A phenylalanine on a strand of the target, next to a helix, marks the site we are looking at. The target is an EsaB/YukD family protein from Eubacteriales, possibly just one domain of it, and the binder is a nanobody.

Here is the target: MMIVKVIFAEMNHAYDFKVDETQKVKQVATEMAEMIAEKEHLNLSKDPGMFLLCQQNRQSVFLPESTLADNQVSYGDTLFLV

And here is the starting nanobody: QVQLQESGGGLVQPGGSLRLSCTASESRFSRGDMGWYRQISGKERELVARISFGDGSTDYSDSVKGRFTITRDNTKNTVYLQMNSLKRGDTAVYYCNAEVEGRYFTLLIWGQGTQVTVSS

Predicted starting complex, target first:
């Protein structure tokens, strides 16, 4: 388990998540979008399964079938949910 | 939008006491583990005390054991931190934290922080 900061780009707000780095990115991104929408009582711009993750410093998104560990996400890293 | 409301911070003399409170705006934000972290100026945020939703077990940092007590009242969606025998080294911004569990991970919700200053 590790803590990451996720910036939900649609709101430009940061959220802290405690995540299992062995989980697949597609499941992580989908549930993060769902949990944020429920927390904020908002409608998402698109289907939760269409959200993607990337590191703030990188130009490419994480492959949905990869894990956070595969993408070398470290404890305390900042990710974008787009 | 404030989802954890902290109160009880302030200025106190060494040896004094304060009681912090943190109320969740909805019961679903208090159905996980809750706790207190603090940020001493110039340092990273550190755990102070945590209380489990399930069995109510508690965990304290070594620096506060025997002086601080965490409790929760689930009917009020509130967690409390009784802080006794305060020392100057306890001066910090104290943040309430709540865990909201998902299927694969946990969302961490933070309060805005309340200043505790121990000074003579």
């Amino acid at each position: 388990m590790m803590i990451v900061k996720v910036i939900f780009a649609e709101m430009n707000h940061a959220y802290d998540f405690k995540v299992d780095e062995t989980q697949k990115v597609k499941q992580v991104a989908t549930e993060m979008a769902e949990m944020i929408a429920e927390k904020e009582h908002l409608n998402l711009s698109k289907d939760p399964g269409m959200f993607l993750l990337c590191q703030q410093n990188r130009q490419s998104v994480f492959l949905p079938e990869s894990t956070l560990a595969d993408n070398q996400v470290s404890y305390g890293d900042t990710l974008f949910l787009v | 939008q404030v989802q954890l409301q902290e109160s009880g911070g302030g200025l106190v003399q060494p040896g004094g006491s304060l009681r912090l409170s943190c109320t969740a705006s909805e019961s679903r934000f208090s159905r996980g583990d809750m706790g207190w972290y603090r940020q001493i100026s110039g340092k990273e945020r550190e755990l102070v005390a945590r209380i489990s939703f399930g069995d109510g077990s508690t965990d304290y940092s070594d620096s506060v054991k025997g002086r601080f007590t965490i409790t929760r009242d689930n009917t009020k969606n509130t967690v409390y931190l009784q802080m006794n025998s305060l020392k100057r080294g306890d001066t910090a911004v104290y943040y309430c934290n709540a865990e909201v569990e998902g299927r694969y991970f946990t969302l961490l919700i933070w309060g805005q922080g309340t200043q505790v200053t121990v000074s003579s």

Numbering runs sequentially along each chain, not by an antibody scheme. Every structure and every effect on binding here is a prediction, presumably a reasonable one, and nothing has been measured.

That phenylalanine is the target's F17. The nanobody's CDR3 lies along its strand, pairing backbone to backbone with D16 and K18, and also meets the target helix bearing E31 and M35. CDR1 and the nanobody's N-terminus reach the end of that helix, around E38 and K39. Every change is in the nanobody, and each variant is built on, and compared with, the best design so far.

We begin with R28K/L107F, which gives a predicted gain. In CDR1, arginine hydrogen-bonds to the backbone of target E38, whereas lysine forms a salt bridge with its side chain. In CDR3, phenylalanine keeps leucine's contacts with target Y15, F17 and K39 and extends to M35 and I36, plausibly filling the space between strand and helix better. Either change could be responsible, and we carry both forward.

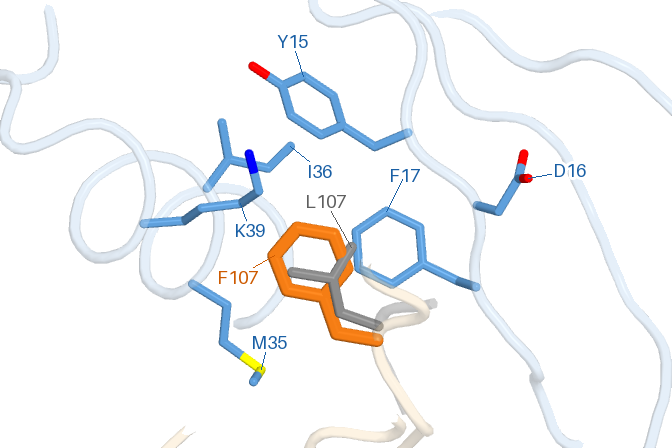
L107F with target Y15, D16, F17, M35, I36 and K39, showing the old side chain in gray, the new one in orange and target residues in blue. These views use one predicted model apiece and draw its polar contacts as dashes; the description keeps to bonds found in a majority of the models.

Next, F105G is favored by the calculation. This CDR3 phenylalanine lies against target F17, V19, V28, E31, M32 and M35, while glycine offers just a backbone hydrogen bond to E31. The nanobody's V2 also takes over from its Q3 at target K39. Losing so much hydrophobic contact hardly explains a gain, though the ring may be too bulky for the spot. We keep the glycine.

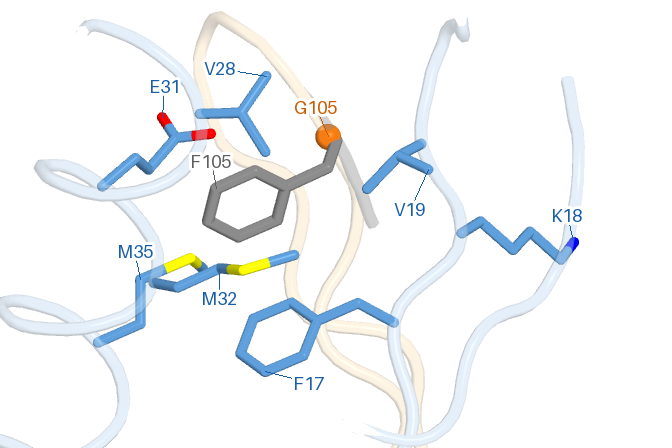
F105G with target F17, K18, V19, V28, E31, M32 and M35.

With K28I/F107L/L108E, the modelled interaction gets much weaker. Isoleucine gives up the salt bridge to target E38, although the nanobody's R31 picks one up, and leucine at 107 no longer reaches target M35 or I36. Glutamate at 108 gains a salt bridge to target K18 but loses I3. Lost hydrophobic contact may outweigh the new charge pairs, and we discard the variant.

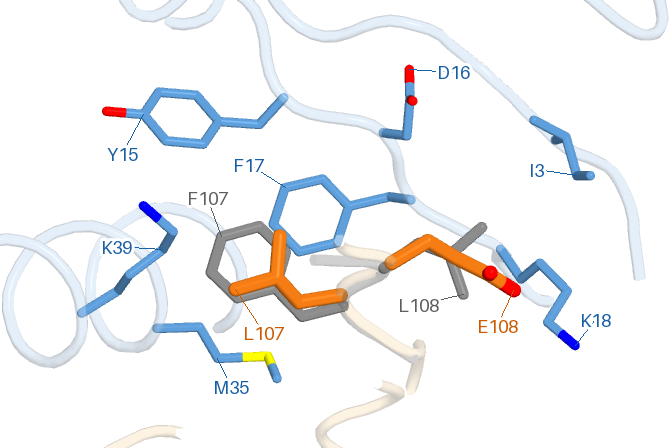
F107L/L108E with target I3, Y15, D16, F17, K18, M35 and K39.

Now F29Y, in CDR1, which leaves predicted binding about the same. Phenylalanine rests against target E38 and K39, whereas tyrosine only grazes K39, and the nanobody's Q3 replaces V2 at that lysine. This ring's contacts seem to matter little, and the best design so far stands.

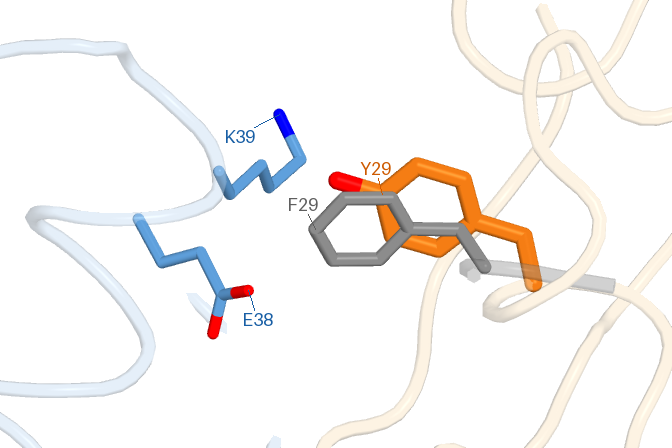
F29Y with target E38 and K39.

Y104L, in CDR3, is computed to be unfavorable. Tyrosine touches target Q23, Q27 and E31 and hydrogen-bonds to Q27. Leucine keeps the backbone bond to E31, but loses Q23 and has no polar group to offer Q27. A purely hydrophobic side chain probably suits these polar neighbors poorly, so tyrosine stays.

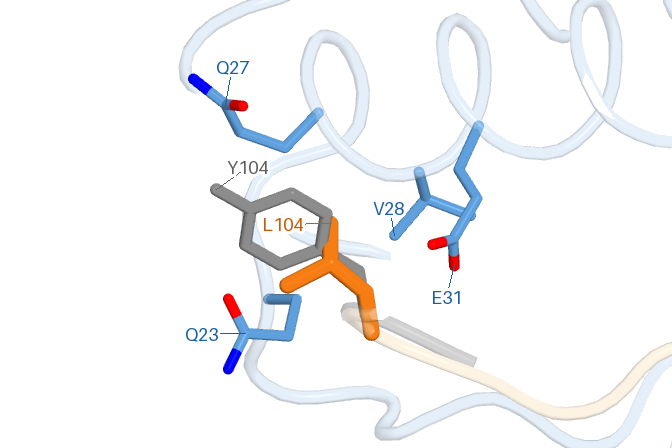
Y104L with target Q23, Q27, V28 and E31.

For F29Y/G105V/T106I, the modelled interaction gets stronger. Valine at 105 keeps the backbone bond to target E31 and adds contact with F17, V19, V28 and M32, covering much of the original phenylalanine's patch with less bulk. Isoleucine at 106 preserves threonine's backbone pairing with target K18 and lays its side chain against K18 and M1. Y29 again only grazes target K39 and was neutral alone, so the gain probably comes from one or both CDR3 changes. All three go forward.

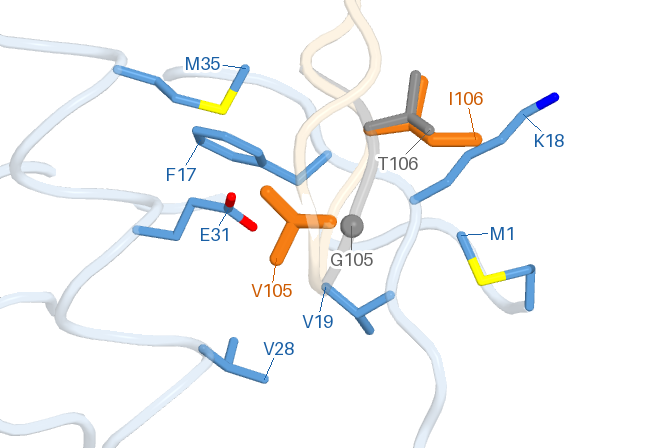
G105V/T106I with target M1, F17, K18, V19, V28, E31 and M35.

R103K makes no real difference to the calculation. Both residues hydrogen-bond to target E31 through the CDR3 backbone, which likely explains why the swap is tolerated. The nanobody's R50 comes near the like-charged target K18, without evident cost. We stay with arginine.

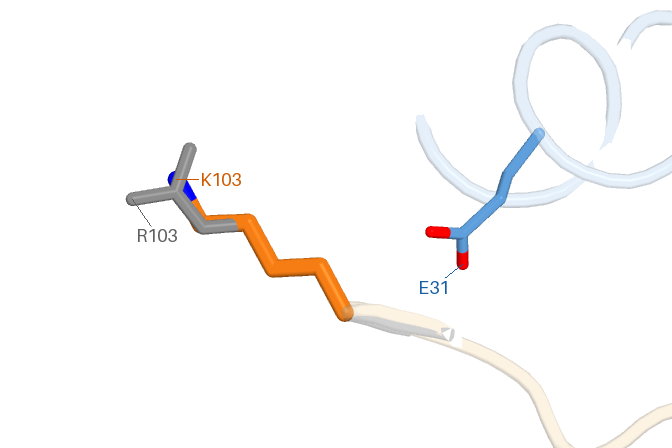
R103K with target E31.

Then comes E99L/E101L, a predicted loss. The CDR3 glutamate at 99 forms a salt bridge with target K18, while leucine there finds no steady partner. Position 101 only brushes target M35 either way, and the nanobody's L108 slips off target I3. The missing salt bridge is the likeliest cause, though it is not tested alone, and both glutamates stay.

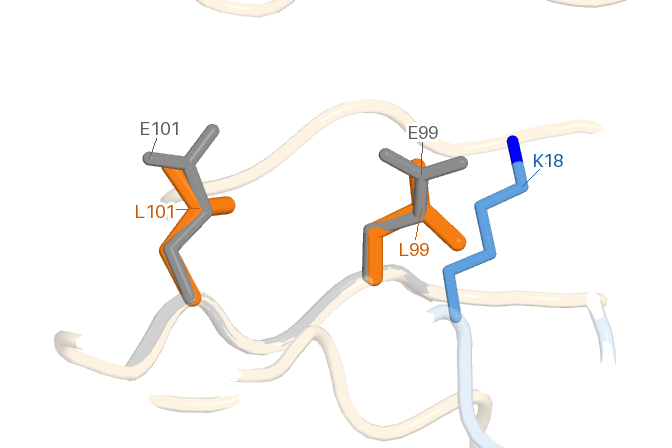
E99L/E101L with target K18.

V100I/I106K/L108A is strongly disfavored by the calculation. Isoleucine at 100 meets target M35 just as valine does. Lysine at 106 retains the contacts with target M1 and K18, but puts a positive charge beside that lysine. Alanine at 108 keeps the backbone pairing with target D16 yet is too short for I3, F17 and K18. Both charge and lost packing could contribute, and we keep none of these changes.

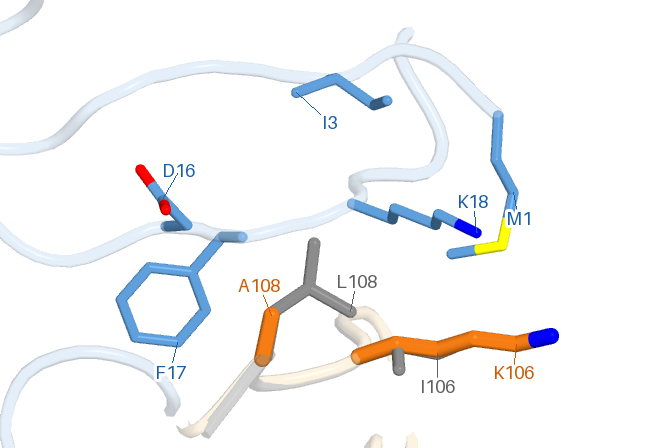
I106K/L108A with target M1, I3, D16, F17 and K18.

With E99K/F107V we see a large predicted loss. At 99, the salt bridge to target K18 becomes a meeting of like charges. At 107, valine touches only target F17, giving up Y15, M35, I36 and K39. CDR1 gains hydrogen bonds near the end of the helix, but these apparently cannot offset repulsion and an underfilled groove. We set the variant aside.

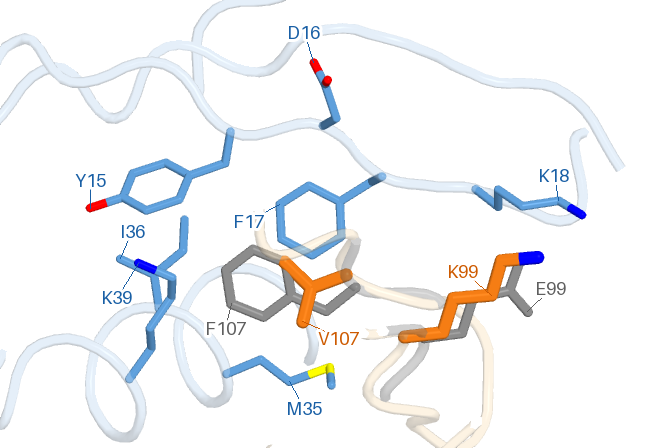
E99K/F107V with target Y15, D16, F17, K18, M35, I36 and K39.

K28E/F107W/I109Y is computed to be highly unfavorable. Glutamate at 28 cannot pair with target E38 as lysine does. Tyrosine at 109 hardly reaches target K39, where isoleucine sits snugly, and the nanobody's Q3 lets go of K39 too. Tryptophan at 107 touches the same target residues as phenylalanine, so the contacts point toward the end of the helix, although the larger ring could also be a strain. Nothing is carried forward.

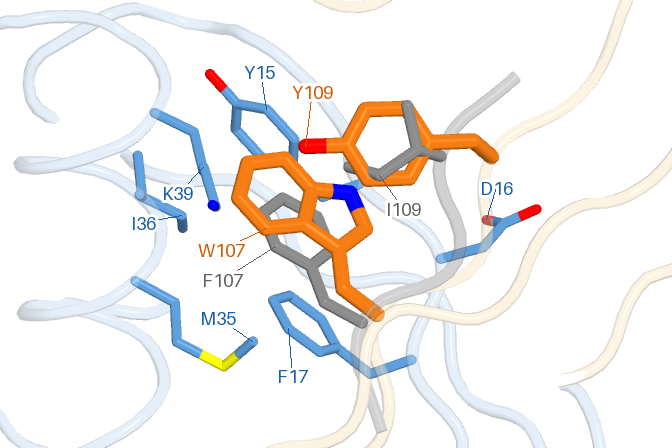
F107W/I109Y with target Y15, D16, F17, M35, I36 and K39.

Under L108Y, the modelled interaction gets weaker. Tyrosine keeps the backbone pairing with target D16 and still touches K18, but loses leucine's contacts with I3 and F17. The salt bridge from the nanobody's E99 to target K18 disappears as well. Leucine's branched shape seems to fit this stretch of strand better than a flat ring, and we retain it.

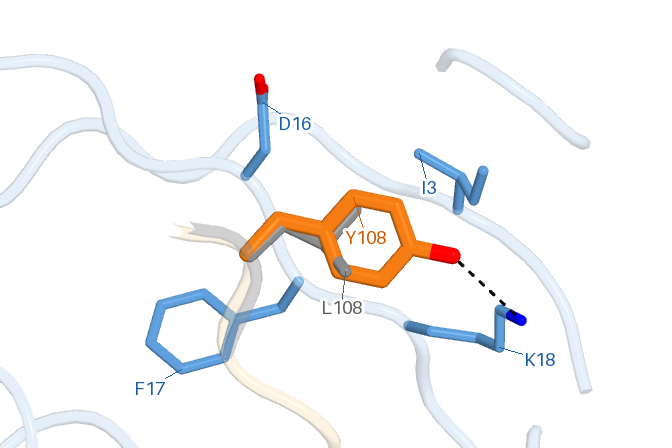
L108Y with target I3, D16, F17 and K18.

Y104N is computed to be roughly neutral. Asparagine trades tyrosine's hydrogen bond to target Q27 for one to E31 and touches Q23, while the nanobody's R103 gains a salt bridge to E31. Taken with the leucine result, this suggests that hydrogen bonding matters more at 104 than a ring does. With no advantage to the swap, tyrosine remains.

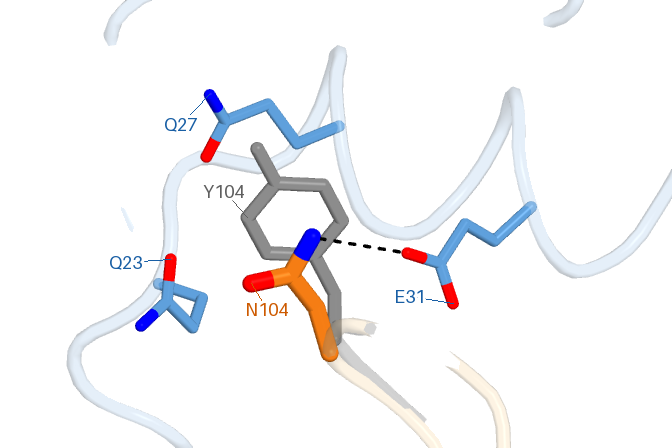
Y104N with target Q23, Q27 and E31.

For G102P/I106A, the predicted loss is large. Beforehand, G102 lightly touches target E31 and M35, and I106 lies against M1 and K18. Afterward, the nanobody cannot be placed reliably, so we have no new contacts to read. Proline may restrict a bend in CDR3, and alanine has little to pack with, but we cannot separate the two. We drop both.

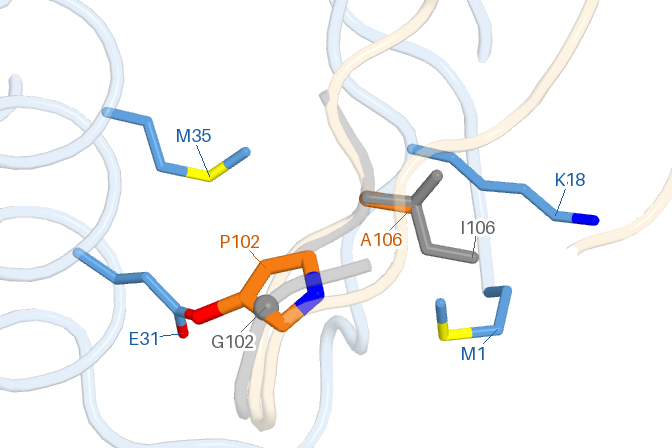
G102P/I106A with target M1, K18, E31 and M35.

The calculation heavily disfavors E99N/Y104N/V105H. The binding mode becomes uncertain, so we can only reason from the old contacts. Asparagine at 99 removes the charge that pairs with target K18, and histidine puts a larger, polar ring where valine meets target F17, V19, V28 and M32. Y104N was tolerated alone, making the other two the likelier causes. The best design so far is unchanged.

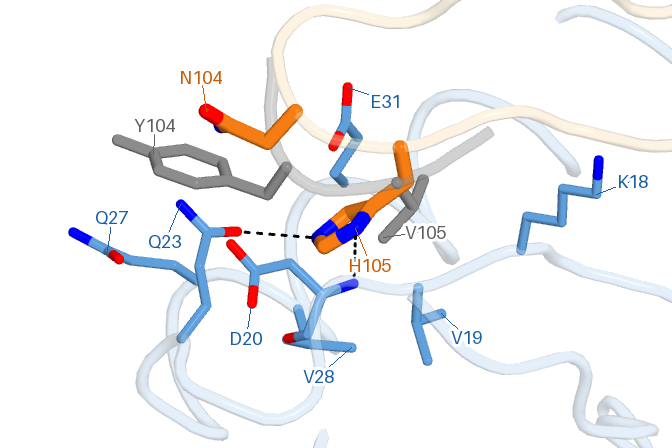
Y104N/V105H with target K18, V19, D20, Q23, Q27, V28 and E31.

With V100L/Y104P/F107D, the modelled interaction gets far weaker. No trustworthy arrangement of the complex emerges here either. Aspartate would bring a charge into phenylalanine's place among target Y15, F17, M35 and I36. Proline removes the group that hydrogen-bonds to target Q27, along with its own backbone NH, and leucine adds bulk at target M35. Any of these might contribute, and none is kept.

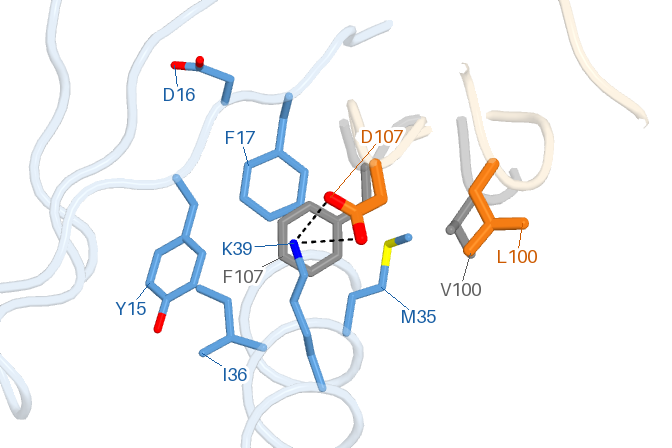
V100L/F107D with target Y15, D16, F17, M35, I36 and K39.

So the best design overall is the one we reached with F29Y/G105V/T106I. It differs from the start by R28K/F29Y/F105V/T106I/L107F, is predicted to bind far better, and has a confidently modelled interface.

Here is its sequence: QVQLQESGGGLVQPGGSLRLSCTASESKYSRGDMGWYRQISGKERELVARISFGDGSTDYSDSVKGRFTITRDNTKNTVYLQMNSLKRGDTAVYYCNAEVEGRYVIFLIWGQGTQVTVSS

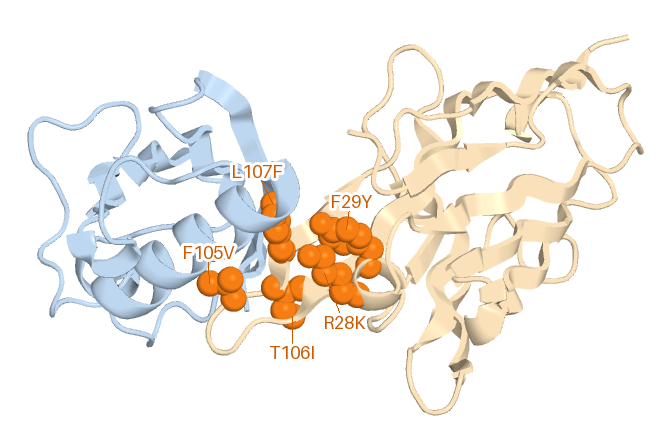
The whole final complex, with the target in pale blue, the nanobody in pale orange and side chains that differ from the start as orange spheres.

What does this target want? The predictions favor a CDR3 that pairs its backbone with target D16 and K18 and surrounds F17 with hydrophobic side chains of the right size. That means a compact valine at nanobody position 105, facing target V19, V28 and M32, and phenylalanine at 107, reaching from target Y15 to M35 and I36. It also means isoleucine at 106, against target M1 and K18, and leucine at 108, against I3 and F17.

Around that core, they favor an acid at nanobody position 99 for target K18, lysine at 28 for target E38, and a hydrogen-bonding side chain at 104 for target Q27 or E31. Nanobody positions 29 and 103 tolerate conservative swaps.

The predictions argue against phenylalanine at 105, leucine at 104 and tyrosine at 108. With less certainty, because these changes come in combinations, they also argue against shrinking or charging 106 through 108, putting proline at 102 or 104, and placing like charges opposite target K18 or E38.